# A nanobody against a STAS/SEC14 domain-containing protein

The target was a STAS/SEC14 domain-containing protein from Anaerolineae, possibly a single domain of it: MSHTVIYNSELHIVESKLQGDMTLGEVEEIITKIAEIAKEKDCRFIFTDFRKVSRKLSVLQIYELPDRIKNIFTSFGLTVWFYKRANVAAKDFDDYVFHENVMVNRGHNEKVFTNIDQAVKWLIGK

The starting nanobody, numbered sequentially along its chain, was: EVQLVESGGGLVQPGGSLRLSCAASGSVIGVLASAWYRQAPGKGRELVAGIDSDGSTNYADSVKGRFTISRDNAKNTLYLQMNSLRPEDTAVYYCAFLIQLPGARRPKLYWGQGTLVTVSS

Backbone model:
Amino acid sequence: MSHTVIYNSELHIVESKLQGDMTLGEVEEIITKIAEIAKEKDCRFIFTDFRKVSRKLSVLQIYELPDRIKNIFTSFGLTVWFYKRANVAAKDFDDYVFHENVMVNRGHNEKVFTNIDQAVKWLIGK
Amino acid sequence: EVQLVESGGGLVQPGGSLRLSCAASGSVIGVLASAWYRQAPGKGRELVAGIDSDGSTNYADSVKGRFTISRDNAKNTLYLQMNSLRPEDTAVYYCAFLIQLPGARRPKLYWGQGTLVTVSS
Repeated sequence: MSHTVIYNSELHIVESKLQGDMTLGEVEEIITKIAEIAKEKDCRFIFTDFRKVSRKLSVLQIYELPDRIKNIFTSFGLTVWFYKRANVAAKDFDDYVFHENVMVNRGHNEKVFTNIDQAVKWLIGK
Repeated sequence: EVQLVESGGGLVQPGGSLRLSCAASGSVIGVLASAWYRQAPGKGRELVAGIDSDGSTNYADSVKGRFTISRDNAKNTLYLQMNSLRPEDTAVYYCAFLIQLPGARRPKLYWGQGTLVTVSS
């Protein structure tokens, strides 16, 4: 699996892009990088592009992920529900809707989209 | 209301094998995933291996290549074949089903009673 995590200063968002087969360890690495940059840049807006992911996490890995993400943010002194996260997916959209529901039911501010422009508009604009 | 009963635990030497079984009785409608978890003394419960409703499997890194999860849908029985066992695999192993009931806001994990696996020389 490969990934990028950057700060987009023009939009004031933390951007990540994932490619290949997801593993729980790599997802936690990516979330750690996101939290680090979000803290450093005082940035509350997070965008992730899942369109090139070949294999997603399992149902139970996703079910447990909200607590793992919360713990990572807490380790940086961050409160996870103050951060807004937009995800973009192309294939397996219903699986990412399940991911969204799991996160929202645990208090995370997250939403999935099939369209980048809609995702960015939801994240930082109207 | 699903009821889950594990069996197959026991004492085994390092390098040995065990096969765990989990018999599910009652309603299994709405099962999203089934899995084996384990809890070692003094540690939290961890996901070991799972099968999603579409049949795809997943494993914790620590057991990948040594453990195999499988399910017999006709018997509503979940299995965990554990090979090349190590002392660090010593734990109580729990069967779990994630079920989304109609009308419920959240899916819920249902647990068996656990079966002890001890790996020691």

Nothing here was measured in a laboratory; all structures and binding effects are computational predictions.

## CDR3 and CDR2 at the target's Asn105 and Val59

We began with R106Y, which was predicted to bind more tightly. The binder's Arg106, in CDR3, had rested against the target's Asn105 and hydrogen-bonded to its backbone, but it also lay near the target's own Arg106. Tyrosine kept the packing and gave up the hydrogen bond, so relief from charge repulsion probably outweighed that loss. This became the parent sequence.

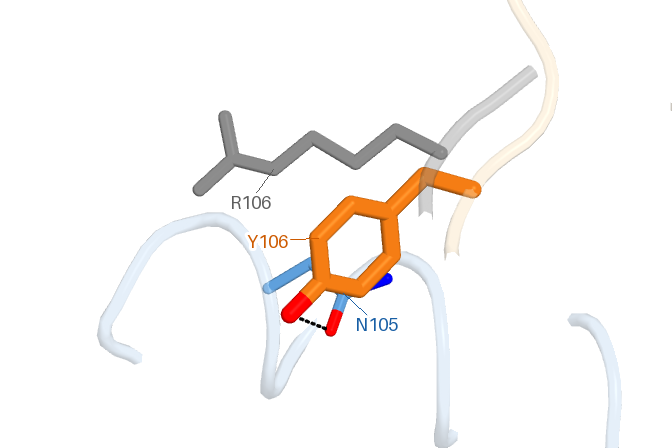
R106Y beside the target's Asn105, with the old side chain in gray, the new one in orange and target residues in blue. Dashes in these pictures mark polar contacts in a single prediction; the text follows the consensus of the predictions, so the two can differ.

Next came D52E in CDR2, and computed binding went down. The binder's Asp52 had touched the target's Ser58 and Val59 and hydrogen-bonded to the Val59 backbone. With glutamate, the complex could not be modelled reliably. The charge was the same, so the extra length was the likely problem.

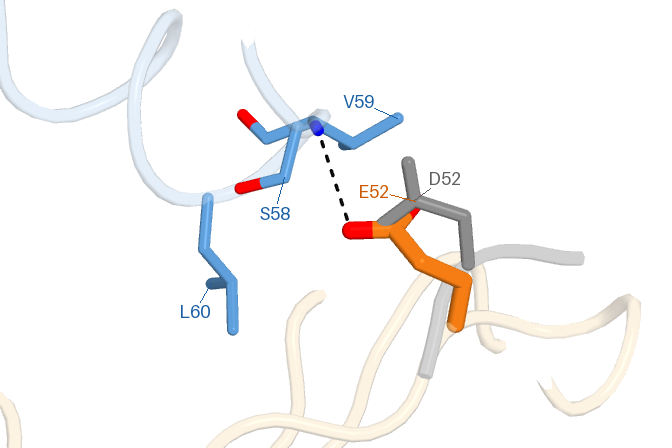
D52E with the target's Ser58, Val59 and Leu60.

L32V/A33R/D52E was expected to be a much weaker binder. In CDR1, Leu32 had grazed the target's Val59 and Phe98, while Ala33 sat against Val59 and Leu60. A long, charged arginine seemed ill suited to that greasy spot, but no dependable placement emerged, and the mutations could not be judged separately.

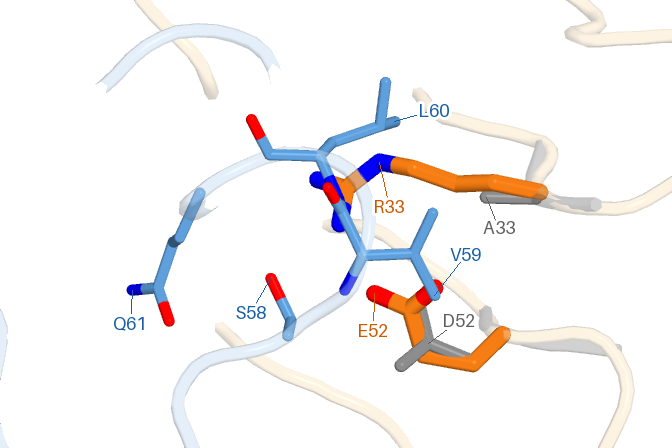
A33R and D52E, laid onto the earlier design's pose, with the target's Ser58, Val59, Leu60 and Gln61.

## CDR3 along the target's Tyr63 and Phe98

Round four tried A33Y/P107Y/L109W, and computed binding fell sharply. Large aromatic rings replaced the binder's Ala33, its Pro107, which had brushed the target's Tyr63 and Phe98, and its Leu109, which had leaned on Tyr63. The binding geometry became uncertain. Crowding was plausible, though we could not say which ring might be responsible.

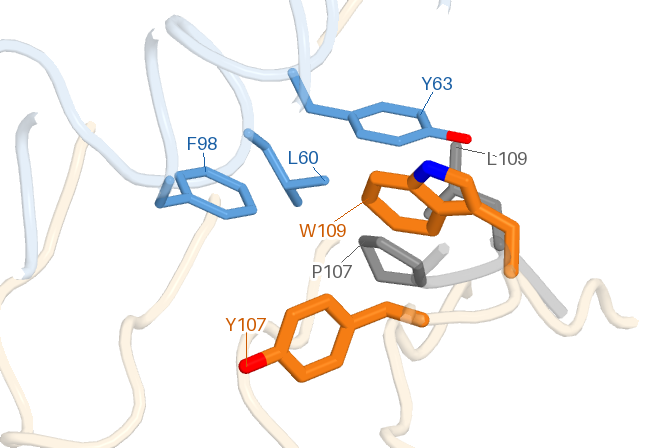
P107Y and L109W, laid onto the earlier design's pose, with the target's Leu60, Tyr63 and Phe98.

L109A, on its own, was predicted to bind far more weakly. Alanine removed most of the side chain that had met the target's Tyr63, and the model no longer settled on a convincing complex. This suggested that leucine's hydrophobic reach toward that ring helped hold CDR3 in place.

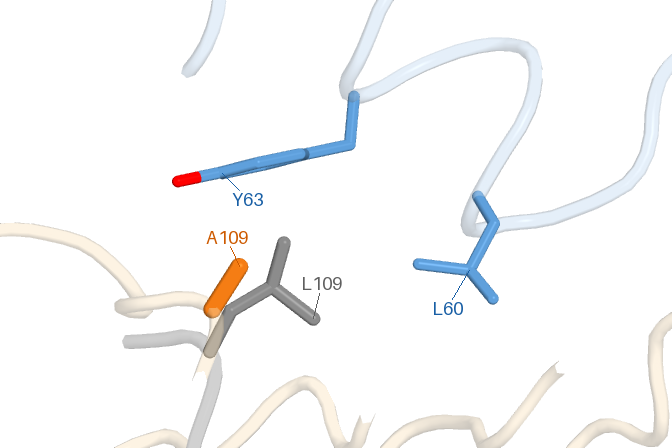
L109A with the target's Leu60 and Tyr63.

With P107Q, computed binding went up. Where the binder's proline had only skimmed the target's Tyr63 and Phe98, glutamine lay properly against Phe98. The backbone of the binder's Arg105 also gained a hydrogen bond to the target's Asn105. Releasing proline's constraint may have let the loop settle closer. The mutation joined R106Y in the parent sequence.

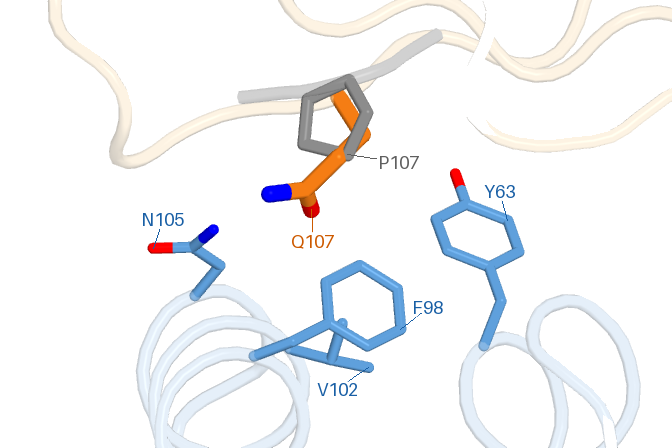
P107Q with the target's Tyr63, Phe98, Val102 and Asn105.

Then came L98I, expected to be a far weaker binder. The binder's Leu98, in CDR3, had nestled among the target's Leu60, Tyr63 and Phe98; with isoleucine, no trustworthy arrangement was found. Isoleucine is just as large and greasy but branches nearer the backbone, so this site apparently cared about shape.

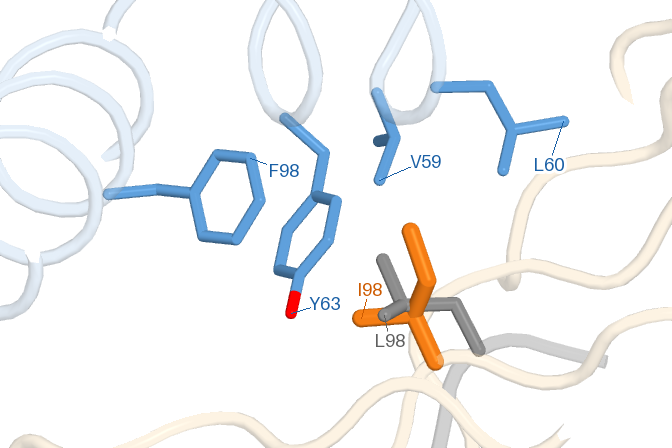
L98I with the target's Val59, Leu60, Tyr63 and Phe98.

## The loops around the target's Ser58 and Asn105

In round eight, D52E/A104T/Q107P sent computed binding steeply down. The binder's Glu52 hydrogen-bonded to the backbone of the target's Val59 and Leu60, and the restored Pro107 touched Tyr63 and Phe98. However, Thr104 lost alanine's faint contact with the target's Asn101, the binder's Ala33 left Val59, and the backbone bond to Asn105 disappeared. The result agreed with the earlier preferences for Asp52 and Gln107, without showing each mutation's share.

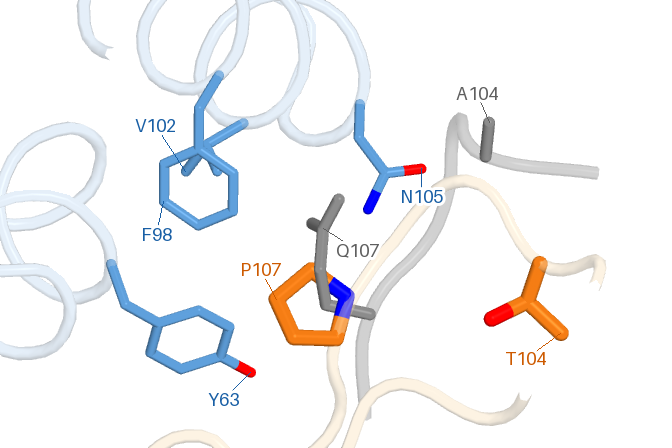
Q107P and A104T with the target's Tyr63, Phe98, Val102 and Asn105.

The combination A35G/G50D/R105K was predicted to bind more tightly. In CDR2, Gly50 had made no lasting contact, whereas Asp50 hydrogen-bonded to the target's Ser58 and pressed against Leu60. The binder's Gly35 grazed Leu60 as alanine had, and its Lys105 kept the backbone bond to Asn105 while losing arginine's contact with Asn101. A carboxylate is a good partner for a serine hydroxyl, making Asp50 an attractive explanation, but it was never tested alone. All three mutations entered the parent sequence.

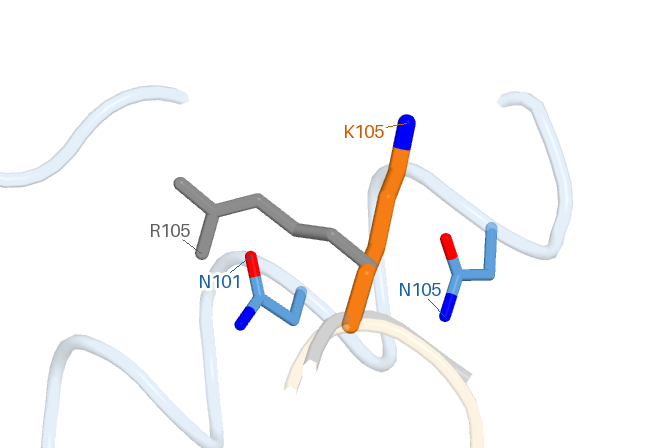
R105K with the target's Asn101 and Asn105.

T57W/Y106S/Q107K was expected to be a much weaker binder. Trp57 in CDR2 kept threonine's backbone hydrogen bond to the target's Arg55, and the binder's Lys107 still met Phe98. But the small Ser106 lost tyrosine's hold on the target's Asn105, the binder's Lys105 lost its backbone bond there, and its Asn58 came off the target's Ser58. Both loops seemed to loosen, with no single mutation clearly to blame.

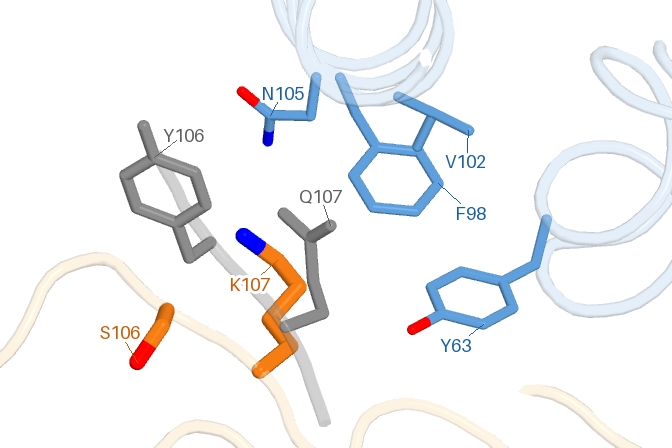
Q107K and Y106S with the target's Tyr63, Phe98, Val102 and Asn105.

## Around the target's Val59, Leu60 and Tyr63

For L98M, computed binding dropped a long way. Methionine kept leucine's contacts with the target's Leu60, Tyr63 and Phe98 and also reached Val59. Elsewhere, the binder's Leu47 picked up the target's Gln61, while its Asn58 left Ser58. These contacts did not readily explain so large a drop. Together with isoleucine, the result suggested that leucine's particular shape mattered more than touching additional residues.

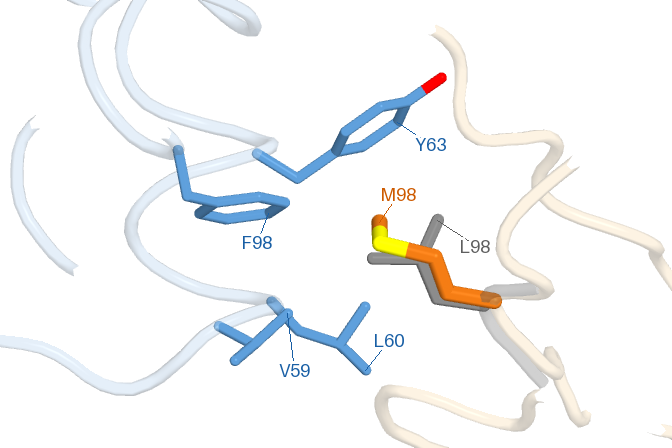
L98M with the target's Val59, Leu60, Tyr63 and Phe98.

Round twelve brought D52L, predicted to bind much more weakly. Leucine still lay against the target's Val59, but it could not make aspartate's hydrogen bond to the backbone, and the binder's Asn58 again lost Ser58. Covering a polar backbone group with a greasy side chain was probably costly.

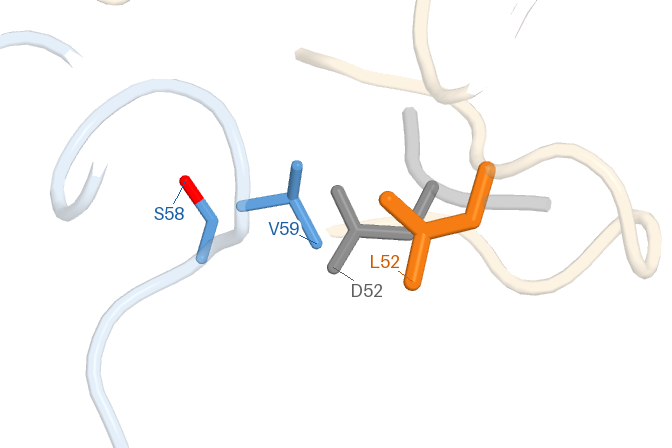
D52L with the target's Ser58 and Val59.

With L32F in CDR1, computed binding went down. Phenylalanine rested on the target's Phe98, as leucine did in the parent sequence, but the binder's Lys105 lost its backbone bond to the target's Asn105. The bulkier ring may have nudged CDR3 aside.

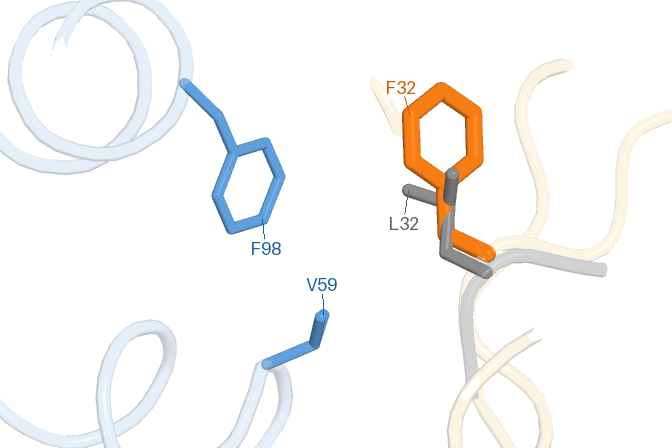
L32F with the target's Val59 and Phe98.

D52R was expected to be a weaker binder. Arginine stayed against the target's Val59 and formed a salt bridge with its Asp95, but the hydrogen bond to the Val59 backbone was gone. The new charge pair apparently did not compensate. Taken with glutamate and leucine, this pointed to a need for a short hydrogen-bond acceptor at the binder's position 52.

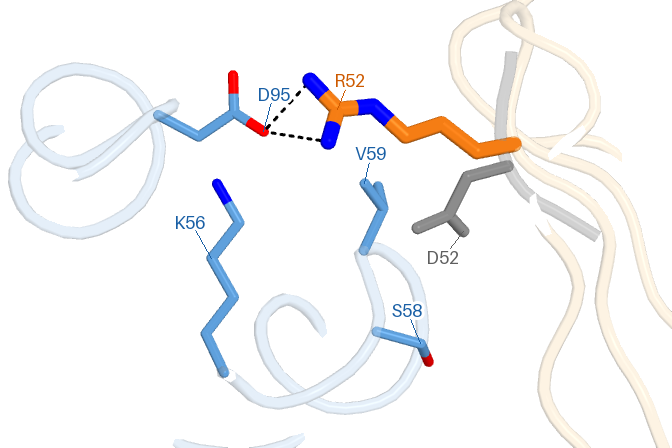
D52R with the target's Lys56, Ser58, Val59 and Asp95.

The mutation L109P was predicted to bind far more weakly. Proline still touched the target's Tyr63, so the contacts alone did not account for this. Like alanine, it has less reach than leucine, and it may also have strained the CDR3 backbone.

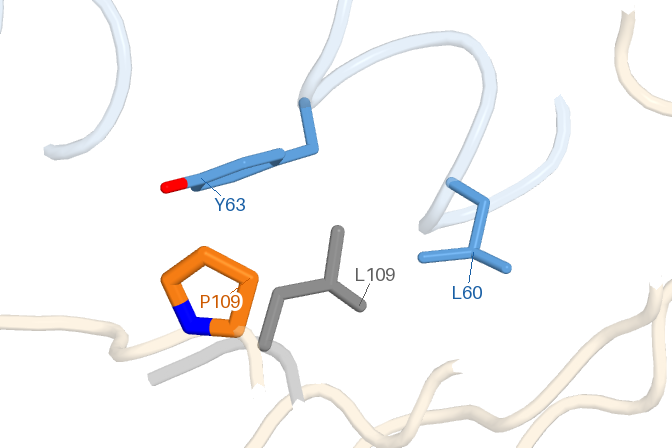
L109P with the target's Leu60 and Tyr63.

For G35L/D50T/K105T, computed binding fell heavily. The mutations added bulk at the binder's position 35 beside the target's Leu60, removed the carboxylate that had bonded to Ser58, and put a branched threonine where the backbone had bonded to Asn105. The variant could not be placed with confidence, leaving their separate effects unknown.

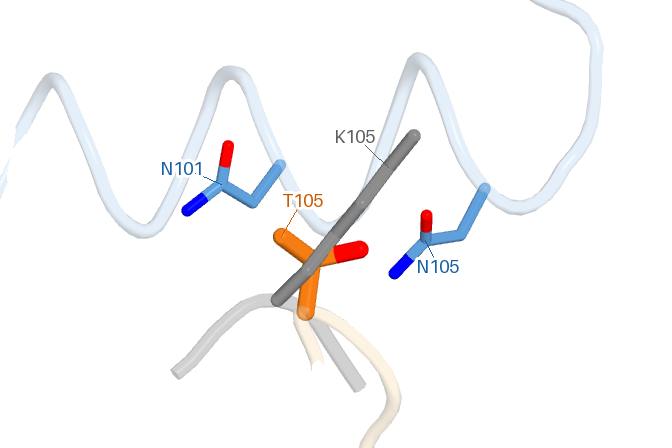
K105T with the target's Asn101 and Asn105.

## The interface as a whole

The best design was the parent sequence from round nine, carrying A35G/G50D/R105K/R106Y/P107Q. It was predicted to bind far more tightly than the starting nanobody, although its modelled interface was only moderately confident.

Its sequence was: EVQLVESGGGLVQPGGSLRLSCAASGSVIGVLASGWYRQAPGKGRELVADIDSDGSTNYADSVKGRFTISRDNAKNTLYLQMNSLRPEDTAVYYCAFLIQLPGAKYQKLYWGQGTLVTVSS

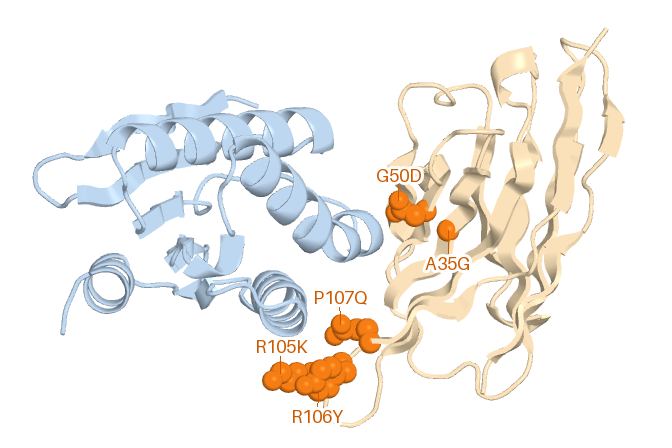
The final complex, with the target in pale blue, the binder in pale orange and side chains that differ from the start as orange spheres.

So what did this target want? On the helical patch formed by its Val59, Leu60, Tyr63 and Phe98, the predictions favored closely fitted hydrophobic side chains: leucine at binder positions 32, 98 and 109. The binder's small Ala33 was retained too, though it was changed only in combinations. In the framework, Leu47 met the target's Leu60 and Tyr37 hydrogen-bonded to Glu64, and neither was varied.

Around that patch, the predictions favored short polar partners: the binder's Asp52 for the target's Val59 backbone and, less certainly, Asp50 for Ser58, with the binder's Thr57 and Asn58 alongside. In CDR3, they favored an uncharged Tyr106 against the target's Asn105, Gln107 against Phe98, and a loop whose backbone could bond to Asn105.

They argued against arginine at binder position 106, proline at 107 or 109, a truncated side chain at 109, an aromatic ring at 32, longer or greasy replacements at 52, and even close relatives of leucine at 98.